# An antibody Fv against the helix and loops of a thioredoxin-like domain

A protein surface that mixes exposed hydrocarbon with charged and amide groups poses two problems at once: a binder must cover the nonpolar parts and replace the hydrogen bonds that the polar parts make with water. The target here, a thioredoxin-like fold domain-containing protein from a Candidatus Saccharibacteria bacterium, presents such a surface. All structures and binding outcomes below come from computation, and none is measured.

Target sequence: MKVIMLYRPDSEFARSSEQFVREFERRTGKAVEKINIDSPRGIELAQLYGVMSHPAFVATSDDGQFQKMWSGHPLPLIDELNAYADNKR

Starting Fv: VH: EVQLQESGPSLVKPSQTLSLTCSVTGDTIIIGLPSWIRKFPGNKLEYMGYINAPGTTYYHPSLKSRISITRDTSKNQHYLQLSSVTTEDTATYYCANLRGDYWGEGTLVTVSA VL: DIVLTQSPATLSVTPGDSVSLSCRASQSVIIMLHWYQQKSHESPRLLIKYASTLMSGIPSRFSGSGSGTDFTLSINSVETEDFGMYFCQQVLGNIRTFGGGTKLEIK

Numbering runs sequentially along each chain. Binder residues carry the prefix VH or VL, and residues without one belong to the target. Each mutant is built on, and compared with, the best design so far, called the incumbent.

The starting Fv lies across a helical stretch from P40 to Y49 and reaches the loop from D63 to F66. VL covers P40 and I43 and hydrogen-bonds to E44 and Q47, while VH meets L48, Y49, D63 and F66.

## The helix face and the VL loops

VL G93L + VL R96W is expected to reduce affinity sharply. In the incumbent, the VL G93 backbone and VL R96 both hydrogen-bond to Q47, whereas the mutant has no reliable modelled placement. Two bulky, largely nonpolar residues probably suit the surroundings of this amide poorly.

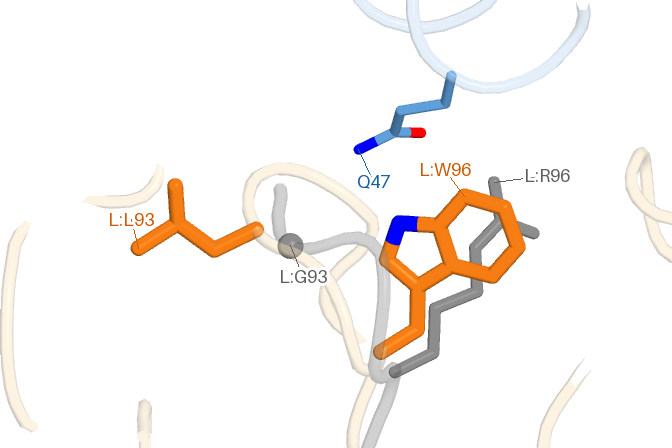
VL G93L + VL R96W beside Q47, with old side chains in gray, new ones in orange and target residues in blue. Only one of the repeated predictions is pictured each time, with dashes for its possible hydrogen bonds; the text counts only contacts that most of the models share.

A large predicted loss follows from VH L33W + VH N52D + VL I31L + VL Y50K. Originally VH L33 rests on L48, VH N52 skirts Q47 to G50, and VL I31 and VL Y50 cover P40, with the tyrosine also bonding to E44. Lysine could pair with that glutamate but lacks a ring to cover the proline. No dependable complex emerges, so the cause remains open.

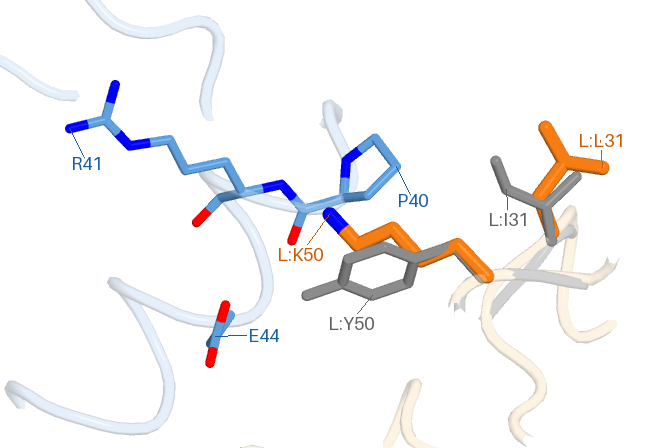
VL Y50K + VL I31L near P40, R41 and E44, with the mutant laid onto the earlier design's pose.

VH I29Q + VL M32I + VL L92Y + VL N94S is strongly disfavored by the calculation, and its placement is uncertain. VH I29 originally touches D63, and VL N94 grazes Q47. VL M32 lies over P40 and I43, while VL L92 meets I43 and bonds to Q47 through its backbone. Branching or an aromatic ring may fit this nonpolar patch badly.

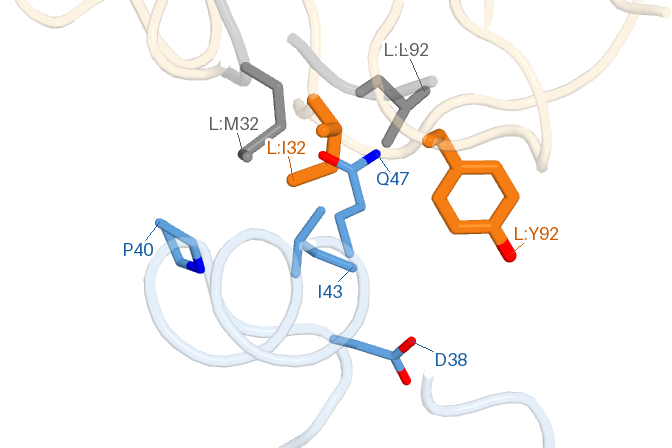
VL M32I + VL L92Y with D38, P40, I43 and Q47.

By the model, VH N52L + VL I31L is far less likely to bind. It too yields no trustworthy pose. Leucine replaces a small amide beside Q47 to G50, and the branch point moves in the side chain covering P40. Either change could be responsible.

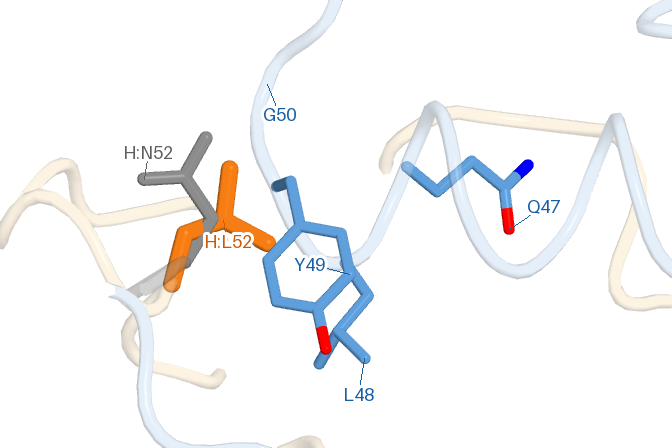
VH N52L beside Q47, L48, Y49 and G50.

VH I29T + VH R99H + VL Y50W + VL G93P is predicted to weaken binding. VH T29 still meets D63, and VH H99 adds a hydrogen bond to E44, but VL W50 gives up its own and lies against P40 and R41. VL P93 moves against I43, displacing the VL L92 contact there, and the backbone bonds from VL 91–93 to Q47 disappear. New Q47 contacts from VH Y50 and VH L98 apparently do not compensate, and the starting design remains the incumbent.

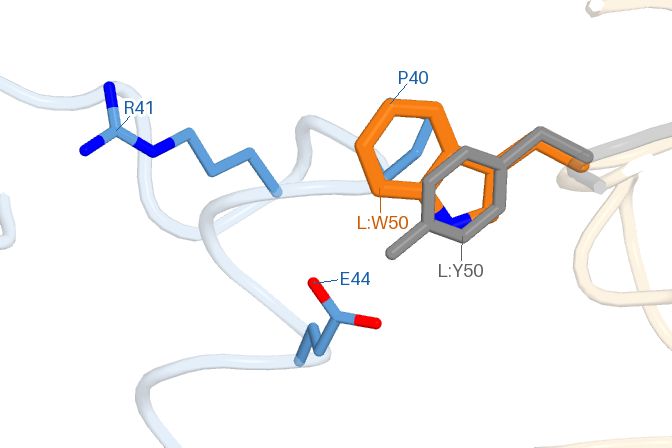
VL Y50W with P40, R41 and E44.

## The middle of the helix and the VH loops

The calculation favors VH T56Q + VH L98F, which becomes the incumbent. VH Q56 only brushes G50, where threonine had no stable contact. VH L98 scarcely reached L48, but VH F98 lies against E44, Q47 and L48. The broad ring, able to cover both the leucine and the hydrocarbon stems of the polar residues, is the likelier source of the gain.

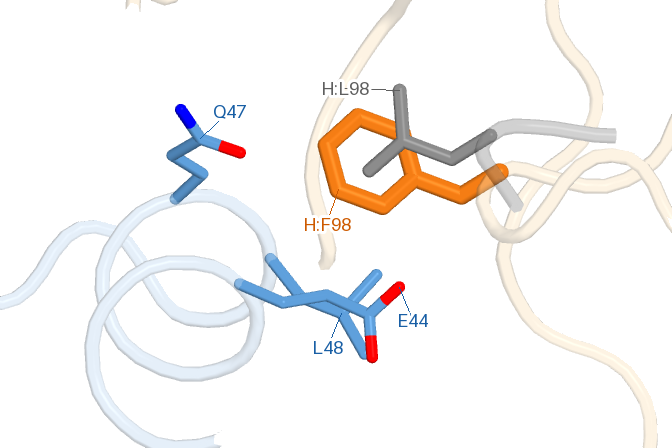
VH L98F against E44, Q47 and L48.

For VH T28P + VH L33R + VH F98W + VL M32Y, the predicted loss is severe. VH T28 only grazes Q65, but the other three changes enlarge residues already seated on the helix, at L48, from E44 to L48, and at P40 and I43, respectively. Crowding is plausible, although the mutant gives no credible pose in which to check it.

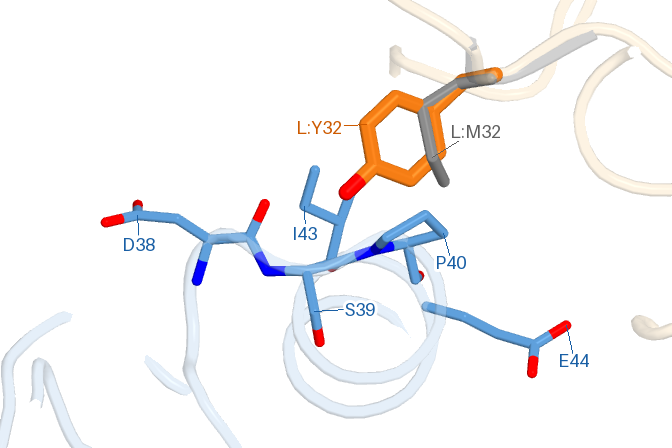
VL M32Y near P40, I43 and E44, with the mutant laid onto the earlier design's pose.

VH I29G + VH I30T + VL V91T + VL G93S is expected to enhance affinity, and all four changes are carried forward. VH G29 gives up the isoleucine's packing on G64, and VH T30 now lightly approaches D63 and G64. Smaller, less hydrophobic residues may suit this polar loop. VL T91 keeps its backbone bond to Q47, while VL S93 loses its own.

Elsewhere, VH N52 gains a hydrogen bond to the Q47 backbone, and the framework residue VL K49 forms a salt bridge with E44 as VH R99 withdraws. These indirect effects may matter, but no single change can be credited.

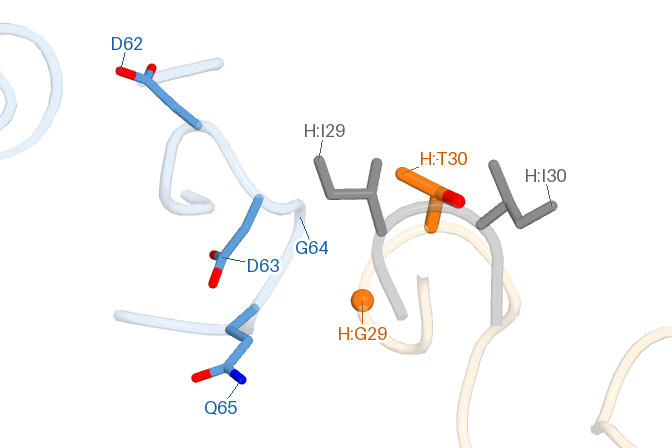
VH I29G + VH I30T beside D62, D63, G64 and Q65.

## CDR-H2 and the end of the helix

VH P54Y + VH F98M + VL K49I + VL L92I is predicted to weaken binding greatly. The pose shifts, with VH Y54 meeting F66 and M69 where proline met Y49. VH M98 no longer reaches E44, and VL I49 cannot supply the salt bridge. VL I92 loses its packing on I43 and its backbone bond to Q47, and VH N52 lets go of Q47 and L48. The loss is probably spread along the helix.

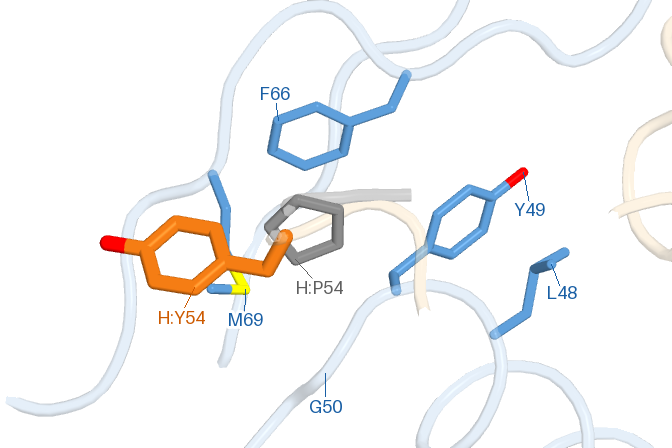
VH P54Y with L48, Y49, G50, F66 and M69.

The calculation heavily disfavors VH G29H + VH N52Y + VH Q56L + VL M32L. Here too the binder moves. VH Y52 trades the bond to Q47 for packing and backbone bonding with F66, while VH H29 and VH L56 remain peripheral and VL L32 extends its contact to E44. VH A53 loses its backbone bond to L48, and both it and VH P54 leave Y49. The larger ring may push CDR-H2 off the helix end, at a cost the new contacts do not repay.

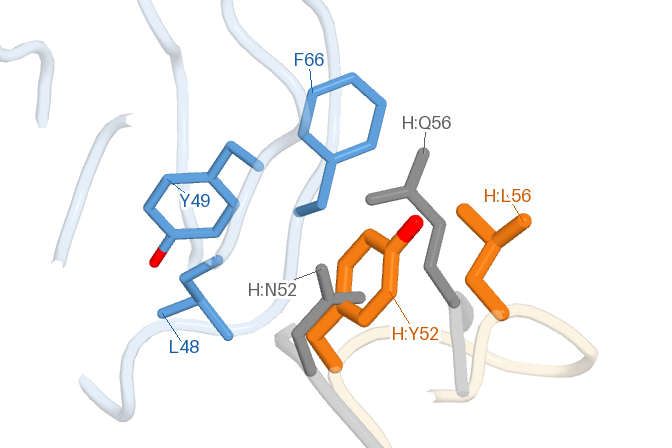
VH N52Y + VH Q56L near L48, Y49 and F66, with the old binder laid onto the new pose.

With VH N52R + VL L92I + VL S93T + VL N94P, the Fv is much less likely to bind, by the model. VH R52 retains the bond to the Q47 backbone and touches L48 and G50, while VL T93 and VL P94 stay marginal. VL I92 again loses its hold on I43 and Q47, which suggests that branching next to the backbone is awkward here.

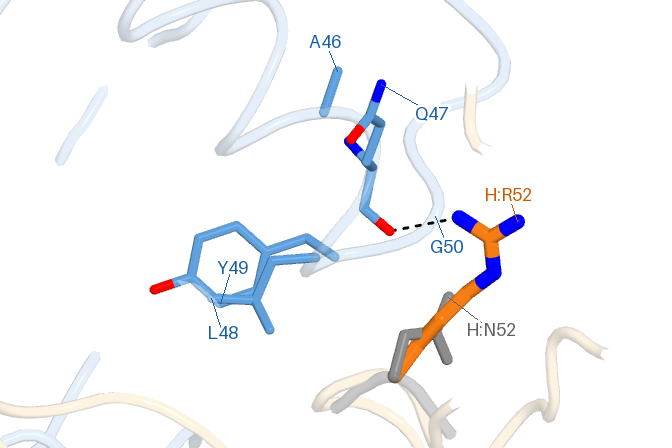
VH N52R with A46, Q47, L48, Y49 and G50.

VH T30I + VH N52L brings a large predicted loss. VH L52 still packs against L48 but cannot hydrogen-bond to the Q47 backbone, and VH I30 returns a hydrophobic group to the vicinity of D63. Either may leave polar atoms poorly solvated. Added contacts from VH A53 to L48 and a VH R99 salt bridge with E44 do not rescue it.

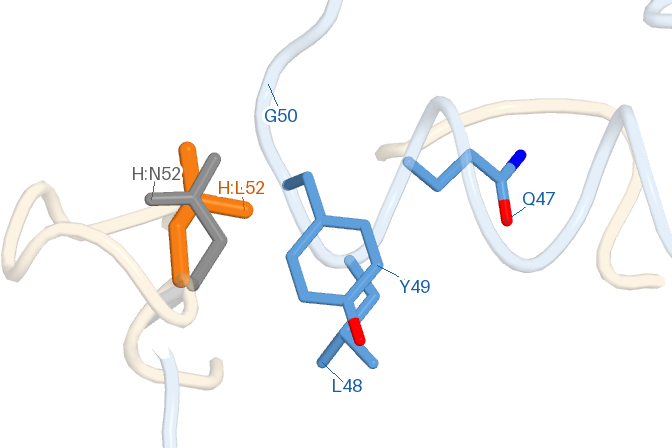
VH N52L next to Q47, L48, Y49 and G50.

VH L33R + VH F98W is expected to reduce affinity. Both new residues meet the same partners as before, VH R33 on L48 and VH W98 on E44, Q47 and L48, so the contacts do not explain the result. A charge beside leucine or an oversized ring may be the cost.

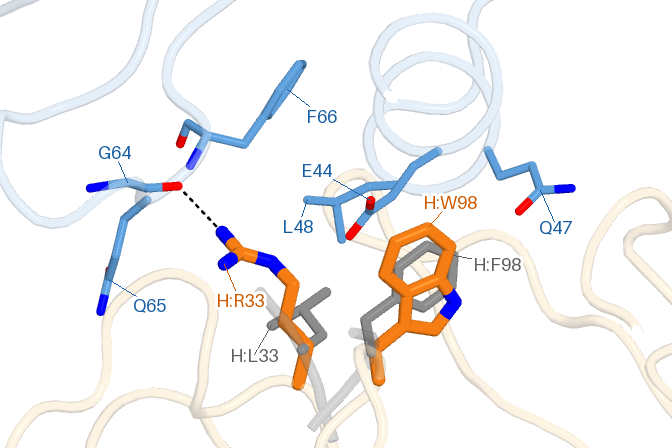
VH L33R + VH F98W with E44, Q47, L48 and G64 to F66.

VH N52G alone leaves predicted affinity essentially unchanged, and the incumbent stands. Glycine loses the bond to Q47 and most contact with L48, but VH Y50 now bonds to the Q47 backbone and VH Q56 to that of L48. The asparagine thus seems dispensable when neighbors can take over, which larger replacements may prevent.

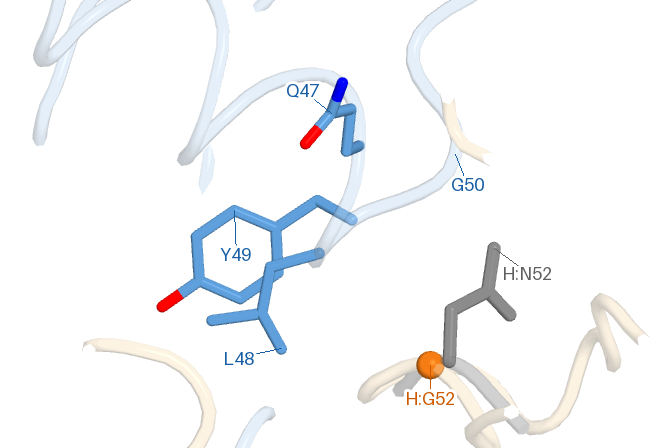
VH N52G beside Q47, L48, Y49 and G50.

## The edges of the interface

The calculation is indifferent to VH Q56T + VL I31K, which is not retained. VH T56 loses the faint contact with G50, and VL K31 only skims P40, where isoleucine packed. The VH N52 bond to Q47 also goes, while VH R99 gains a salt bridge with E44. Both changed positions appear tolerant, and the result supports VH F98 as the source of the earlier gain.

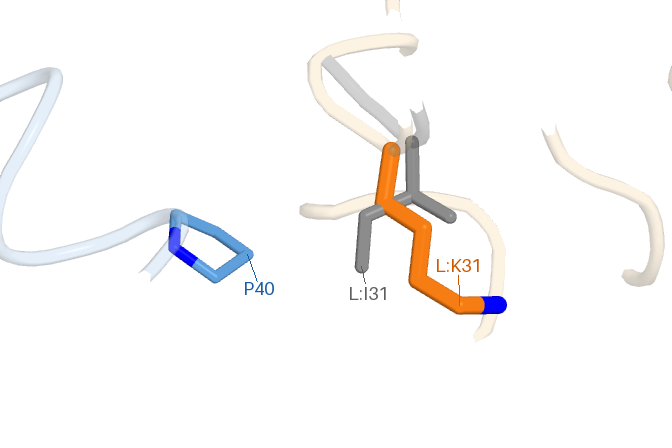
VL I31K beside P40.

No appreciable change in binding is predicted for VH G29P, so glycine stays. Proline settles against G64, whereas glycine only grazes D63 to Q65. Extra packing at this position evidently adds little.

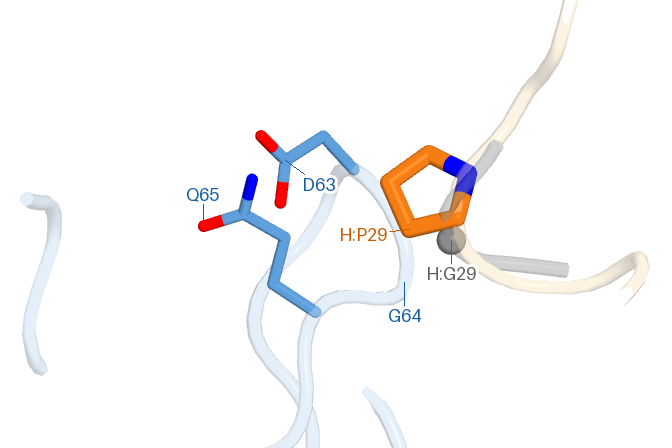
VH G29P with D63, G64 and Q65.

VH G32N is predicted to strengthen binding and becomes the incumbent. Glycine lay just within reach of L48, and asparagine makes no persistent target contact. Instead, the VH T28 backbone now hydrogen-bonds to Q65, and VH T30 bonds to the G64 backbone through both main chain and side chain, although VH F98 loses contact with E44. Since this change stands alone, it earns the credit, probably by steering CDR-H1 into a shape that matches the target loop.

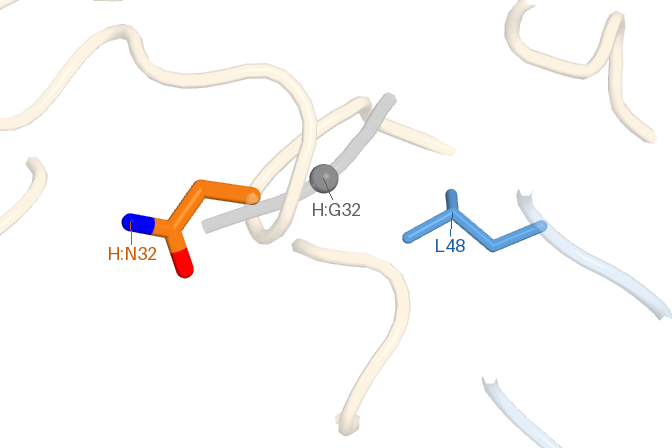
VH G32N near L48.

## What the target asks of a binder

The best design combines VH I29G + VH I30T + VH G32N + VH T56Q + VH L98F + VL V91T + VL G93S. Its interface is modelled with confidence, and its predicted binding is far better than that of the starting Fv.

Final Fv: VH: EVQLQESGPSLVKPSQTLSLTCSVTGDTGTINLPSWIRKFPGNKLEYMGYINAPGQTYYHPSLKSRISITRDTSKNQHYLQLSSVTTEDTATYYCANFRGDYWGEGTLVTVSA VL: DIVLTQSPATLSVTPGDSVSLSCRASQSVIIMLHWYQQKSHESPRLLIKYASTLMSGIPSRFSGSGSGTDFTLSINSVETEDFGMYFCQQTLSNIRTFGGGTKLEIK

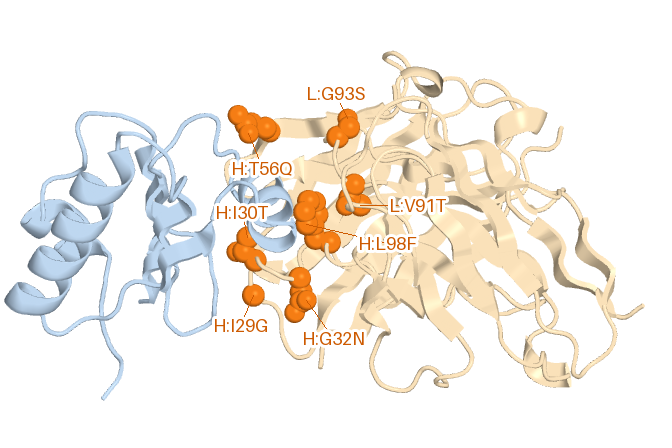
The whole final complex, with the target in pale blue, the binder in pale orange and side chains that differ from the start as orange spheres.

The predictions favor nonpolar cover along the helix: VL M32 and VL L92 over P40 and I43, VH L33 and the phenyl ring of VH F98 at L48, and compact VH A53 and VH P54 against Y49 and F66, with the VH A53 backbone bonded to L48. They also favor polar partners between these patches. E44 takes the positive charge of VL K49 and the hydroxyl of VL Y50, while Q47 takes VL R96 and the backbones of VL T91 and VL L92.

At the helix end, the favored residue at VH 52 is asparagine or glycine. The G64 to F66 loop is best met by a small hydrogen-bonding residue, VH T30, with VH N32 apparently shaping CDR-H1 indirectly.

The calculations argue against larger or hydrophobic residues at VH 52, isoleucine at VL 92, added bulk or charge over L48, and changes that strip Q47 of its VL partners or shift CDR-H2 off Y49. These cautions come from combined changes, so they are less certain for any one residue.